# Substitutions in an antibody Fv directed against a bacterial luciferase domain-containing protein

Target, a luciferase domain-containing protein from bacteria: MPDTLSPSQQITQAVTSWPGVEAGPGRRGEFAFTVSGREIGHLHGDHAAHFAFPKDVAASLKDEGRVVDHPVFPGKVGPAARRIADEQDIRAVIELMRLNYERVVARHGVPEAA

Starting Fv, numbered sequentially along each of VH and VL: VH: QVQLQESGPGLVKPSETLSLTCTVSGFLNVFFSWHWVRQAPGKGLEWLGVILFGGVTIYNTPFTSRLTISVDTSKNQFSLKLSSVTAADTAVYYCARREFMALEHWGQGTLVTVSS VL: EIVLTQSPDFQSVTPKEKVTITCRASQSIYNDLHWYQQKPDQSPKLLIKHASTLVSGIPSRFSGSGSGTDFTLTINSLEAEDAATYYCQQYFGVPATFGQGTKLEIK

Modelled complex:
């Protein structure tokens, strides 16, 4: 495992290892992760990750300080963001992606060809 | 300081529904998920399913038609119901909490015998 | 489904020996392989998480290694209290699965 991966490279390596995950550029220059055609989260360079969570999940994460309001949707419960500044943030983003991954897989399954 | 404890009847008649409850201390984190695992006498561990924060469930394929996992957050409890039981469902049933991918905390287990 | 195959199923060992148990996954699970110890009439206890991370409170004679598909649990100087059944487990894919178990007995 390379010791010099950037934050986005570390997150990408971890998240795309999960069965069925695809990654690629989005419409506005973000780097998005999907499974079964549904986004589990996306990155803006090495400095921010954005998510849409179910409202009860998002509310709990915001109450614990794990994410903040999405900058485009202040006051909306489901949209959320995490700044990436250190190794703890990198691990947190991977864990946040996993929350959505599990819920997508529970509803829609994992593509066998992935 | 997480503690999990299974409770429920130790004897269930064939064709009836097995019903167990797991009582949990410290039931607070969205990253935790709550699993049921069983072990038939002399056999290995068998994963039954999980309930995620917010009530989403995933069941192991052989059990999808018979298994229901539910949660009552006001009581810090989650439950297992397994319908139409046979002697093959005789096992020790464990509840467990996952943090990320490992089952880090386990209840003590409760034996359920399916017998006339 | 990701199948985990352990080897051996059973091993009779003498105290102070080095013991090695293997777990092979049917596809790559990176390092998301976890090891549990289960003594008779007890619940499983997590020993090693993520292939090689020793859980706090577990004796240092236990170690784990491997990545991808091939994983090893090592007990570096077996003690009588280590007589137990050992399981590997993954939740990298869904459903979660366990290996079939490896029973260790002490002579």
């Amino acid at each position: 495992m390379p010791d010099t991966l950037s934050p986005s490279q570390q997150i990408t390596q971890a998240v795309t290892s999960w069965p069925g995950v695809e990654a690629g550029p989005g419409r506005r220059g973000e780097f998005a992760f999907t499974v079964s055609g549904r986004e589990i989260g996306h990155l803006h360079g090495d400095h921010a990750a954005h998510f849409a969570f179910p409202k009860d999940v998002a509310a709990s994460l915001k109450d614990e300080g794990r994410v903040v309001d999405h900058p485009v949707f202040p006051g909306k419960v489901g949209p959320a963001a995490r700044r990436i500044a250190d190794e703890q943030d990198i691990r947190a983003v991977i864990e946040l992606m996993r929350l959505n991954y599990e819920r997508v897989v529970a509803r829609h399954g994992v593509p066998e060809a992935a | 300081q997480v503690q999990l404890q299974e409770s429920g009847p130790g004897l269930v008649k064939p064709s009836e529904t097995l019903s167990l409850t797991c009582t949990v201390s410290g039931f607070l984190n969205v990253f935790f998920s709550w699993h049921w695992v069983r072990q038939a006498p002399g056999k290995g561990l068998e994963w039954l399913g999980v309930i995620l924060f917010g009530g989403v469930t995933i069941y192991n394929t052989p059990f999808t038609s018979r298994l229901t996992i539910s949660v009552d957050t006001s009581k810090n409890q989650f439950s297992l119901k397994l319908s139409s039981v046979t002697a093959a469902d005789t096992a020790v049933y464990y509840c467990a909490r996952r943090e990320f991918m490992a089952l880090e905390h386990w209840g003590q287990g409760t034996l359920v015998t399916v017998s006339s | 489904e990701i199948v985990l195959t352990q080897s051996p199923d059973f091993q009779s060992v003498t105290p102070k020996e080095k013991v090695t148990i293997t777990c092979r996954a049917s596809q790559s699970i990176y390092n998301d392989l976890h090891w549990y110890q289960q003594k008779p009439d007890q619940s499983p206890k997590l020993l090693i998480k993520h292939a090689s991370t020793l859980v706090s409170g577990i004796p240092s004679r236990f170690s784990g290694s491997g990545s991808g598909t091939d994983f090893t649990l090592t007990i570096n100087s077996l003690e009588a209290e280590d007589a137990a059944t050992y399981y590997c487990q993954q939740y990298f894919g869904v459903p979660a699965t366990f290996g079939q178990g490896t029973k260790l007995e002490i002579k």

All structures and binding outcomes described here were computational predictions, and none was measured experimentally.

## 1. VH N29K + VH V30I

In the starting design, the first incumbent, VH N29 grazed target E64 and R66, and VH V30 lay against target S60 and L61. Essentially no effect on affinity was predicted, and the incumbent was retained. The pose shifted: VH K29 formed a salt bridge with target E64, VH I30 met target D56 and V57, and VL Y91 lost its hydrogen bond to target E102. Gains and losses may have cancelled.

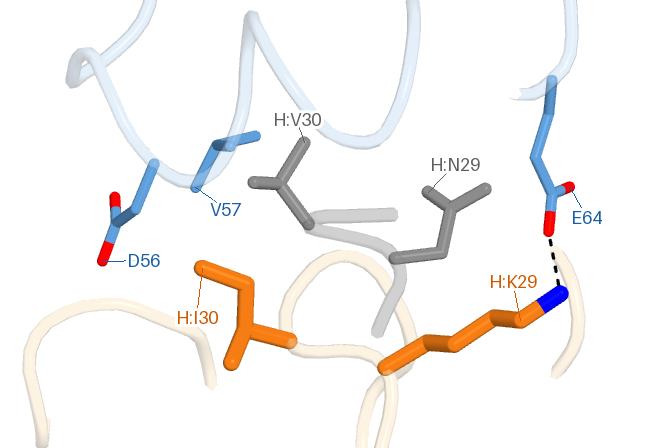
VH N29K + VH V30I beside target D56, V57 and E64, with old side chains gray, new ones orange and target residues blue. These views use one predicted model apiece and draw its polar contacts as dashes; a bond that most other predictions lack is treated as absent in the text.

## 2. VH F31Y + VH V56L

VH F31 nestled among target L61, R66, E95, L96 and L99, while VH V56 only skirted target R103 and A106. The variant's predicted engagement with the target faded. It could not be placed reliably, although an added hydroxyl might be awkward in that leucine-rich site.

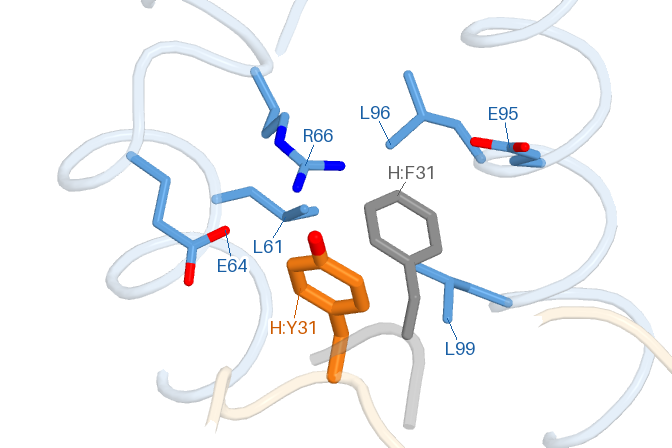
VH F31Y, overlaid on the earlier pose, with target L61, R66, E95, L96 and L99.

## 3. VH N29M + VL F92R

VH N29 lay at the fringe of target E64 and R66. VL F92 covered target S17, W18 and P19, and its backbone hydrogen-bonded to target R98. For this binder, the pair was predicted to hinder binding severely. No dependable pose emerged, but arginine could have sacrificed aromatic packing while bringing a like charge near target R98.

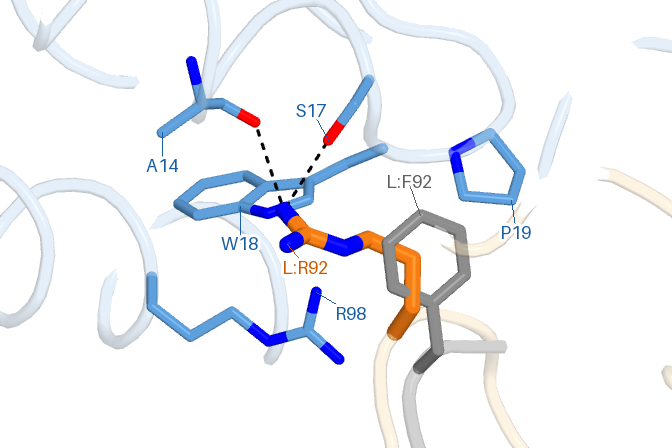
VL F92R with target S17, W18, P19 and R98.

## 4. VH F31Y + VL F92R

The replaced phenylalanines occupied separate patches, VH F31 at target L61, L96 and L99, and VL F92 around target W18. Under these substitutions, the modelled interface became much weaker. The geometry was uncertain, and although both had appeared in earlier unfavorable variants, their shares of the loss could not be separated.

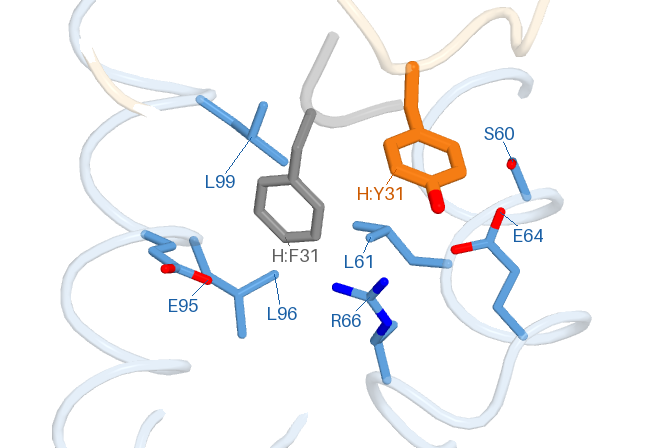
VH F31Y, overlaid on the earlier pose, among target L61, E64, R66 and L99.

## 5. VH L52S + VL Y30L + VL Y91K

VH L52 rested on target E102 and R103, and VL Y30 on target S17. VL Y91 hydrogen-bonded to target E102 and, through its backbone, to target R98. The substitutions were predicted to make the Fv bind far worse. No trustworthy pose was obtained; removing two rings and a leucine plausibly cost more packing than a lysine near target E102 could repay.

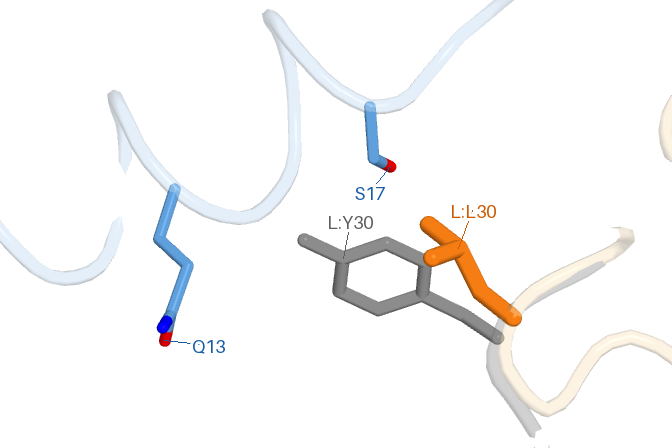
VL Y30L, overlaid on the earlier pose, beside target Q13 and S17.

## 6. VH N29K + VL V94P

VH N29 scarcely reached target E64 and R66, and VL V94 leaned on target V105. With this pair, the Fv was expected to bind more tightly, and the variant became the incumbent. VH K29 lay against target E64, whereas VL P94 only brushed target R98 and V105. Lysine may have suited its acidic neighbor, and proline may have stiffened CDR-L3, but neither was tested alone.

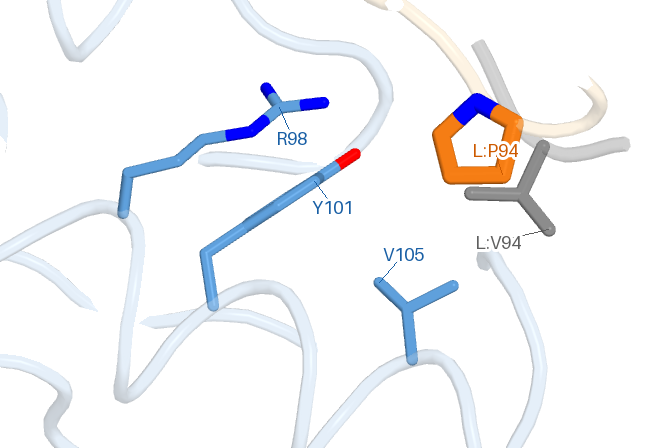
VL V94P with target R98, Y101 and V105.

## 7. VH F31Y + VH F53L

VH F31 still occupied the site around target L61 and L99. VH F53 contacted target D56 and V57, with a backbone hydrogen bond to target R103. The predicted effect on affinity was strongly detrimental. Without a reliable pose, the cost of the added hydroxyl could not be distinguished from that of the lost ring.

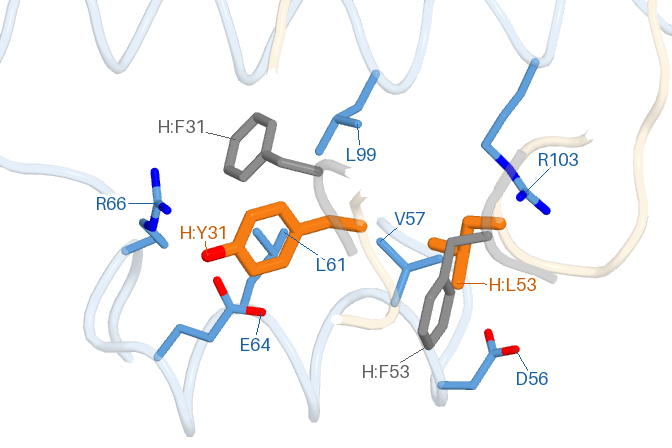
VH F31Y + VH F53L, overlaid on the earlier pose, with target D56, V57, L61, L99 and R103.

## 8. VH F31H + VL F92S + VL P94Y

VH F31 contacted the target's leucine cluster, R66 and E95; VL F92 covered target S17, W18 and P19; and VL P94 hardly reached target R98 and V105. Predicted engagement intensified greatly, and this variant, which kept VH K29, became the incumbent.

VH H31 hydrogen-bonded to target R66. VL S92 gave up the ring's packing but preserved the backbone bond to target R98. VL Y94 lay along target Y101, E102 and V105, hydrogen-bonding to the glutamate, and VL Y30 gained contact with target Q13. Rings able to form hydrogen bonds probably suited these partly charged surfaces, although the gain could be assigned only to the three substitutions together.

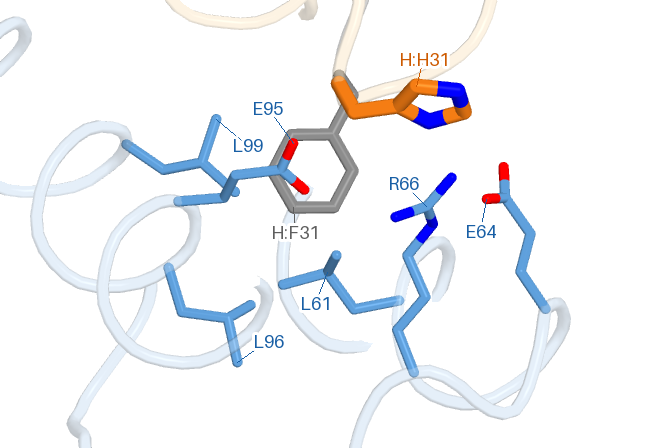
VH F31H with target L61, R66, E95, L96 and L99.

## 9. VH V30I + VH H31Y + VH E99D

VH V30 sat against target V57, S60 and L61, VH H31 bonded to target R66, and VH E99 had no consistent target contact. The combination was predicted to hinder binding markedly. VH I30 moved toward target D56, and VH Y31 packed more broadly and hydrogen-bonded to target E64 instead. VH L52 lost its packing, and VH F53 its backbone bond, with target R103, suggesting that a bulkier CDR-H1 had displaced CDR-H2.

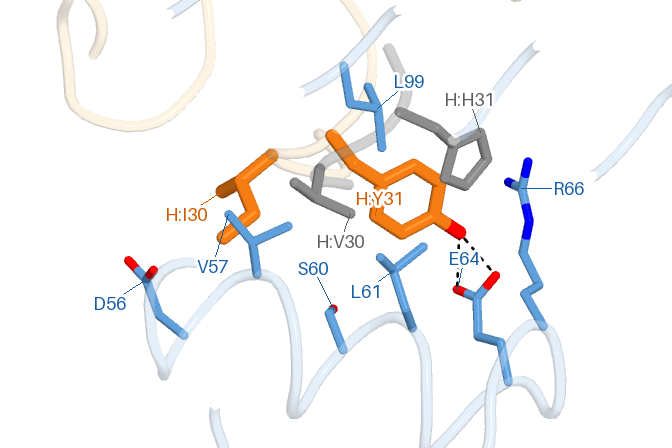
VH V30I + VH H31Y in the new pose, with target D56, V57, E64 and R66.

## 10. VH H31Y + VL S92Y

VH H31 hydrogen-bonded to target R66, as the VL S92 backbone did to target R98. Under the two substitutions, the computed interface became far weaker. The Fv could not be positioned with confidence, so crowding by the larger rings remained conjecture.

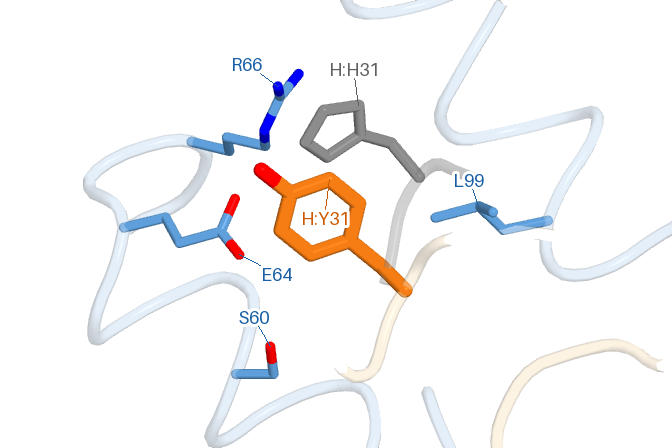
VH H31Y, overlaid on the earlier pose, with target S60, E64, R66 and L99.

## 11. VH V30I + VH H31Y + VH L52F

VH V30 touched target V57, S60 and L61, VH H31 engaged target R66, and VH L52 spanned target E102 and R103. In the prediction, these substitutions made the Fv bind much worse. VH I30 and VH Y31 again turned toward target D56 and E64, respectively, while VH F52 exchanged target R103 for A106. VH F53 lost its bond to target R103 and its contact with target S60, consistent with added bulk unseating CDR-H2.

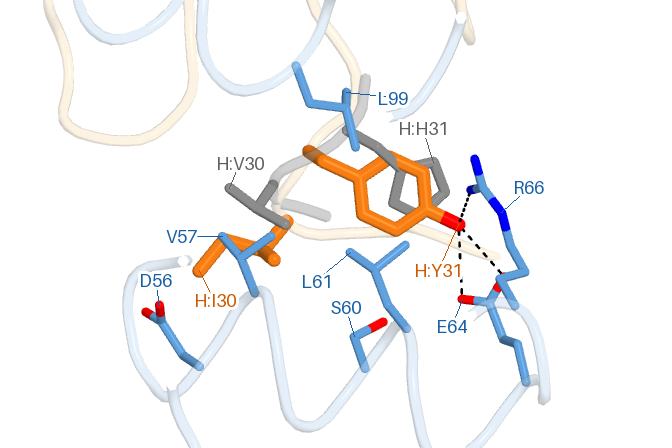
VH V30I + VH H31Y in the new pose, among target D56, V57, L61, E64 and L99.

## 12. VH G54E + VL Y30I

VH G54 made only marginal contact with target D56. VL Y30 lay on target Q13 and A14, hydrogen-bonding to the glutamine. With these substitutions, the Fv was expected to bind far less tightly. VH E54 formed salt bridges with target R103 and R107, but the VH F53 backbone bond to target R103 disappeared. VL I30 touched target Q13 and S17 without a hydrogen bond. The new ion pairs apparently did not compensate for these losses, or perhaps for glycine's backbone freedom.

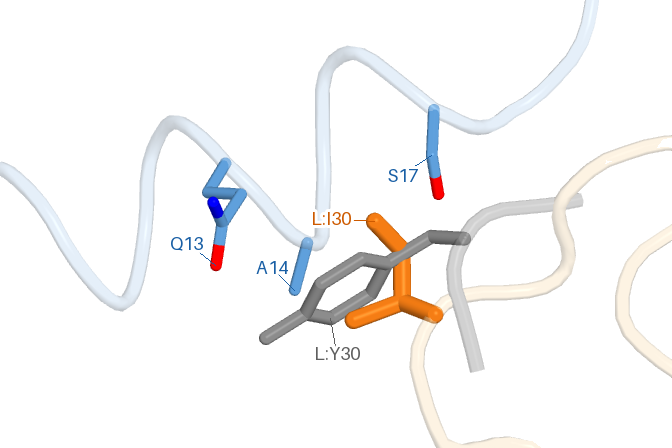
VL Y30I with target Q13, A14 and S17.

## 13. VH V30I + VH L52F

VH V30 fitted against target V57, S60 and L61, and VH L52 against target E102 and R103. The computed effect on affinity was highly detrimental. VH I30 traded target L61 for D56, VH F52 traded target R103 for A106, and VH F53 again lost its backbone bond. Because VH H31 was retained, extra bulk at these two positions seemed sufficient to disturb the fit.

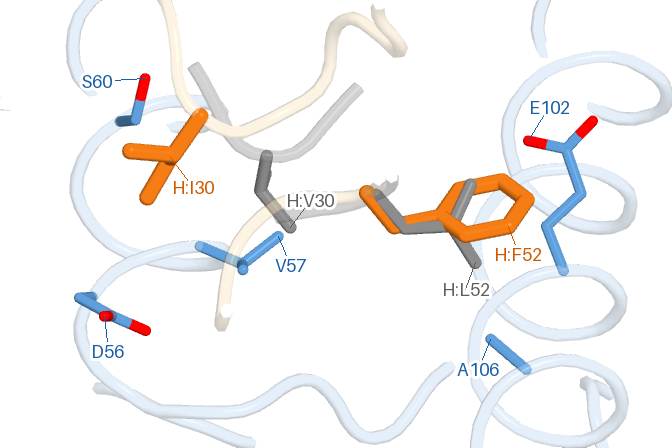
VH V30I + VH L52F in the new pose, with target D56, V57, S60, E102 and A106.

## 14. VH L52F + VL Y94E

VH L52 contacted target E102 and R103, while VL Y94 covered target Y101 and V105 and bonded to target E102. The variant's modelled engagement faded sharply. VH F52 packed only against target E102, VL E94 merely grazed target V105, and VH F53 left target V57 and S60. Glutamate lacked the ring's surface and may have been repelled by target E102, though VH L52F could also have contributed.

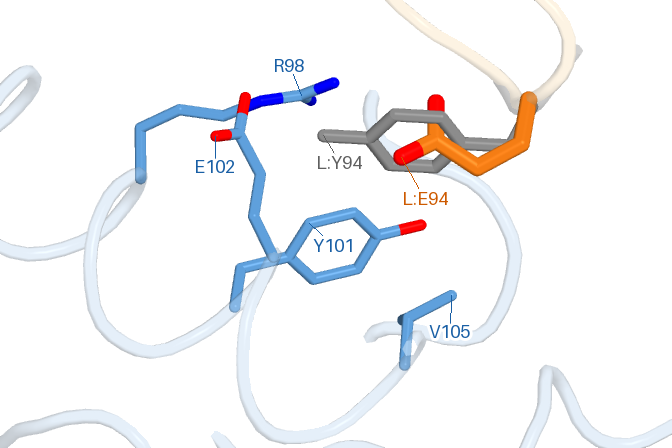
VL Y94E with target R98, Y101, E102 and V105.

## 15. VL S28F + VL Y30D

VL S28 lightly touched target S17, and VL Y30 contacted target Q13 and A14. For this binder, the pair was predicted to be roughly binding-neutral, and it was not carried forward. VL F28 settled on target Q13 and S17, while VL D30 reproduced the tyrosine's contacts, including the hydrogen bond to target Q13. That bond may have mattered more than the ring, unless the new phenylalanine masked a loss.

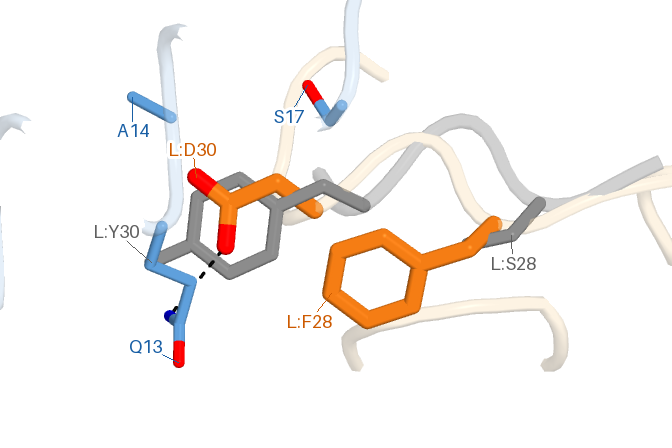
VL S28F + VL Y30D with target Q13, A14 and S17.

## 16. VH H31Y + VL S92Y + VL Y94P

VH H31, the VL S92 backbone and VL Y94 hydrogen-bonded to target R66, R98 and E102, respectively. Under these substitutions, the predicted interface became much weaker. VH Y31 bonded to both target E64 and R66, and VL Y92 covered target S17, W18 and P19, but VL P94 hardly reached target V105. The new contacts seemingly could not offset the loss of VL Y94 and the withdrawal of VH V30 from target S60 and L61.

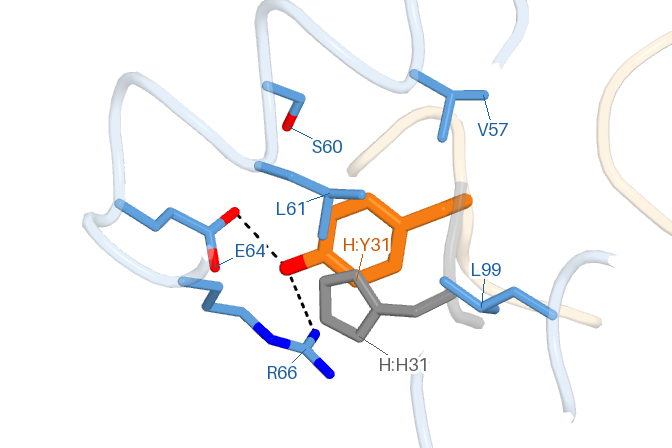
VH H31Y in the new pose, with target L61, E64, R66 and L99.

## 17. VH K29A + VH F53Y

VH K29 only skimmed target E64 in the incumbent. VH F53 rested on target V57 and S60, its backbone bonded to target R103. The pair was predicted to make the Fv bind far worse. VH A29 remained peripheral, whereas VH Y53 slid toward target P54 and lost the backbone bond, and VH V30 left target S60 and L61. The hydroxyl may have forced this rearrangement, although removal of the lysine's charge could also have mattered.

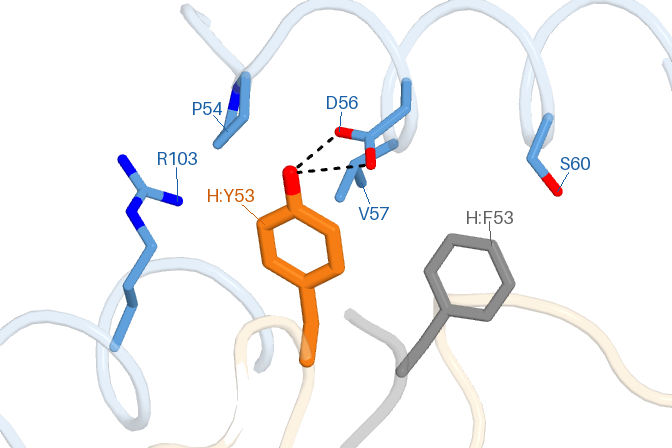
VH F53Y with target P54, V57, S60 and R103.

## Final design and preferences of the target

The best design was variant 8, which was predicted to bind far better than the starting Fv and had a confidently modelled interface. Relative to the start, it carried VH N29K + VH F31H + VL F92S + VL V94Y.

Final Fv: VH: QVQLQESGPGLVKPSETLSLTCTVSGFLKVHFSWHWVRQAPGKGLEWLGVILFGGVTIYNTPFTSRLTISVDTSKNQFSLKLSSVTAADTAVYYCARREFMALEHWGQGTLVTVSS VL: EIVLTQSPDFQSVTPKEKVTITCRASQSIYNDLHWYQQKPDQSPKLLIKHASTLVSGIPSRFSGSGSGTDFTLTINSLEAEDAATYYCQQYSGYPATFGQGTKLEIK

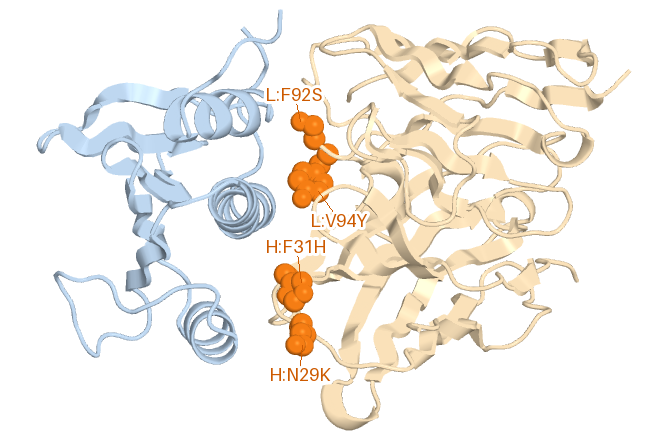
The final complex, with the target pale blue, the Fv pale orange and side chains that differ from the start as orange spheres.

The predictions favored a binder centered on the target helix bearing R98, E102 and R103. Target R98 was held by the backbones of VL Y91 and VL S92, with the hydrophobic VH F100 and VH M101 packed against it and target W18. Target E102 paired with the positive charge of VH R98 and hydrogen-bonded to VL Y94, whose ring covered target Y101 and V105. Alongside that tyrosine, a small serine sufficed at VL 92.

On the neighboring target surface from V57 to R66, the predictions favored a compact valine at VH 30, histidine at VH 31 and phenylalanine at VH 53, supported by leucine at VH 52 against target R103. At the edges, they were compatible with lysine at VH 29 near target E64 and a hydrogen-bonding side chain at VL 30 facing target Q13.

The predictions disfavored every variant with tyrosine at VH 31, phenylalanine at VH 52 or arginine at VL 92, and every one that replaced VH F53 or VL Y94, although none of these substitutions was examined alone. Added salt bridges and larger side chains repeatedly failed to preserve predicted affinity when VH F53 lost its backbone bond to target R103.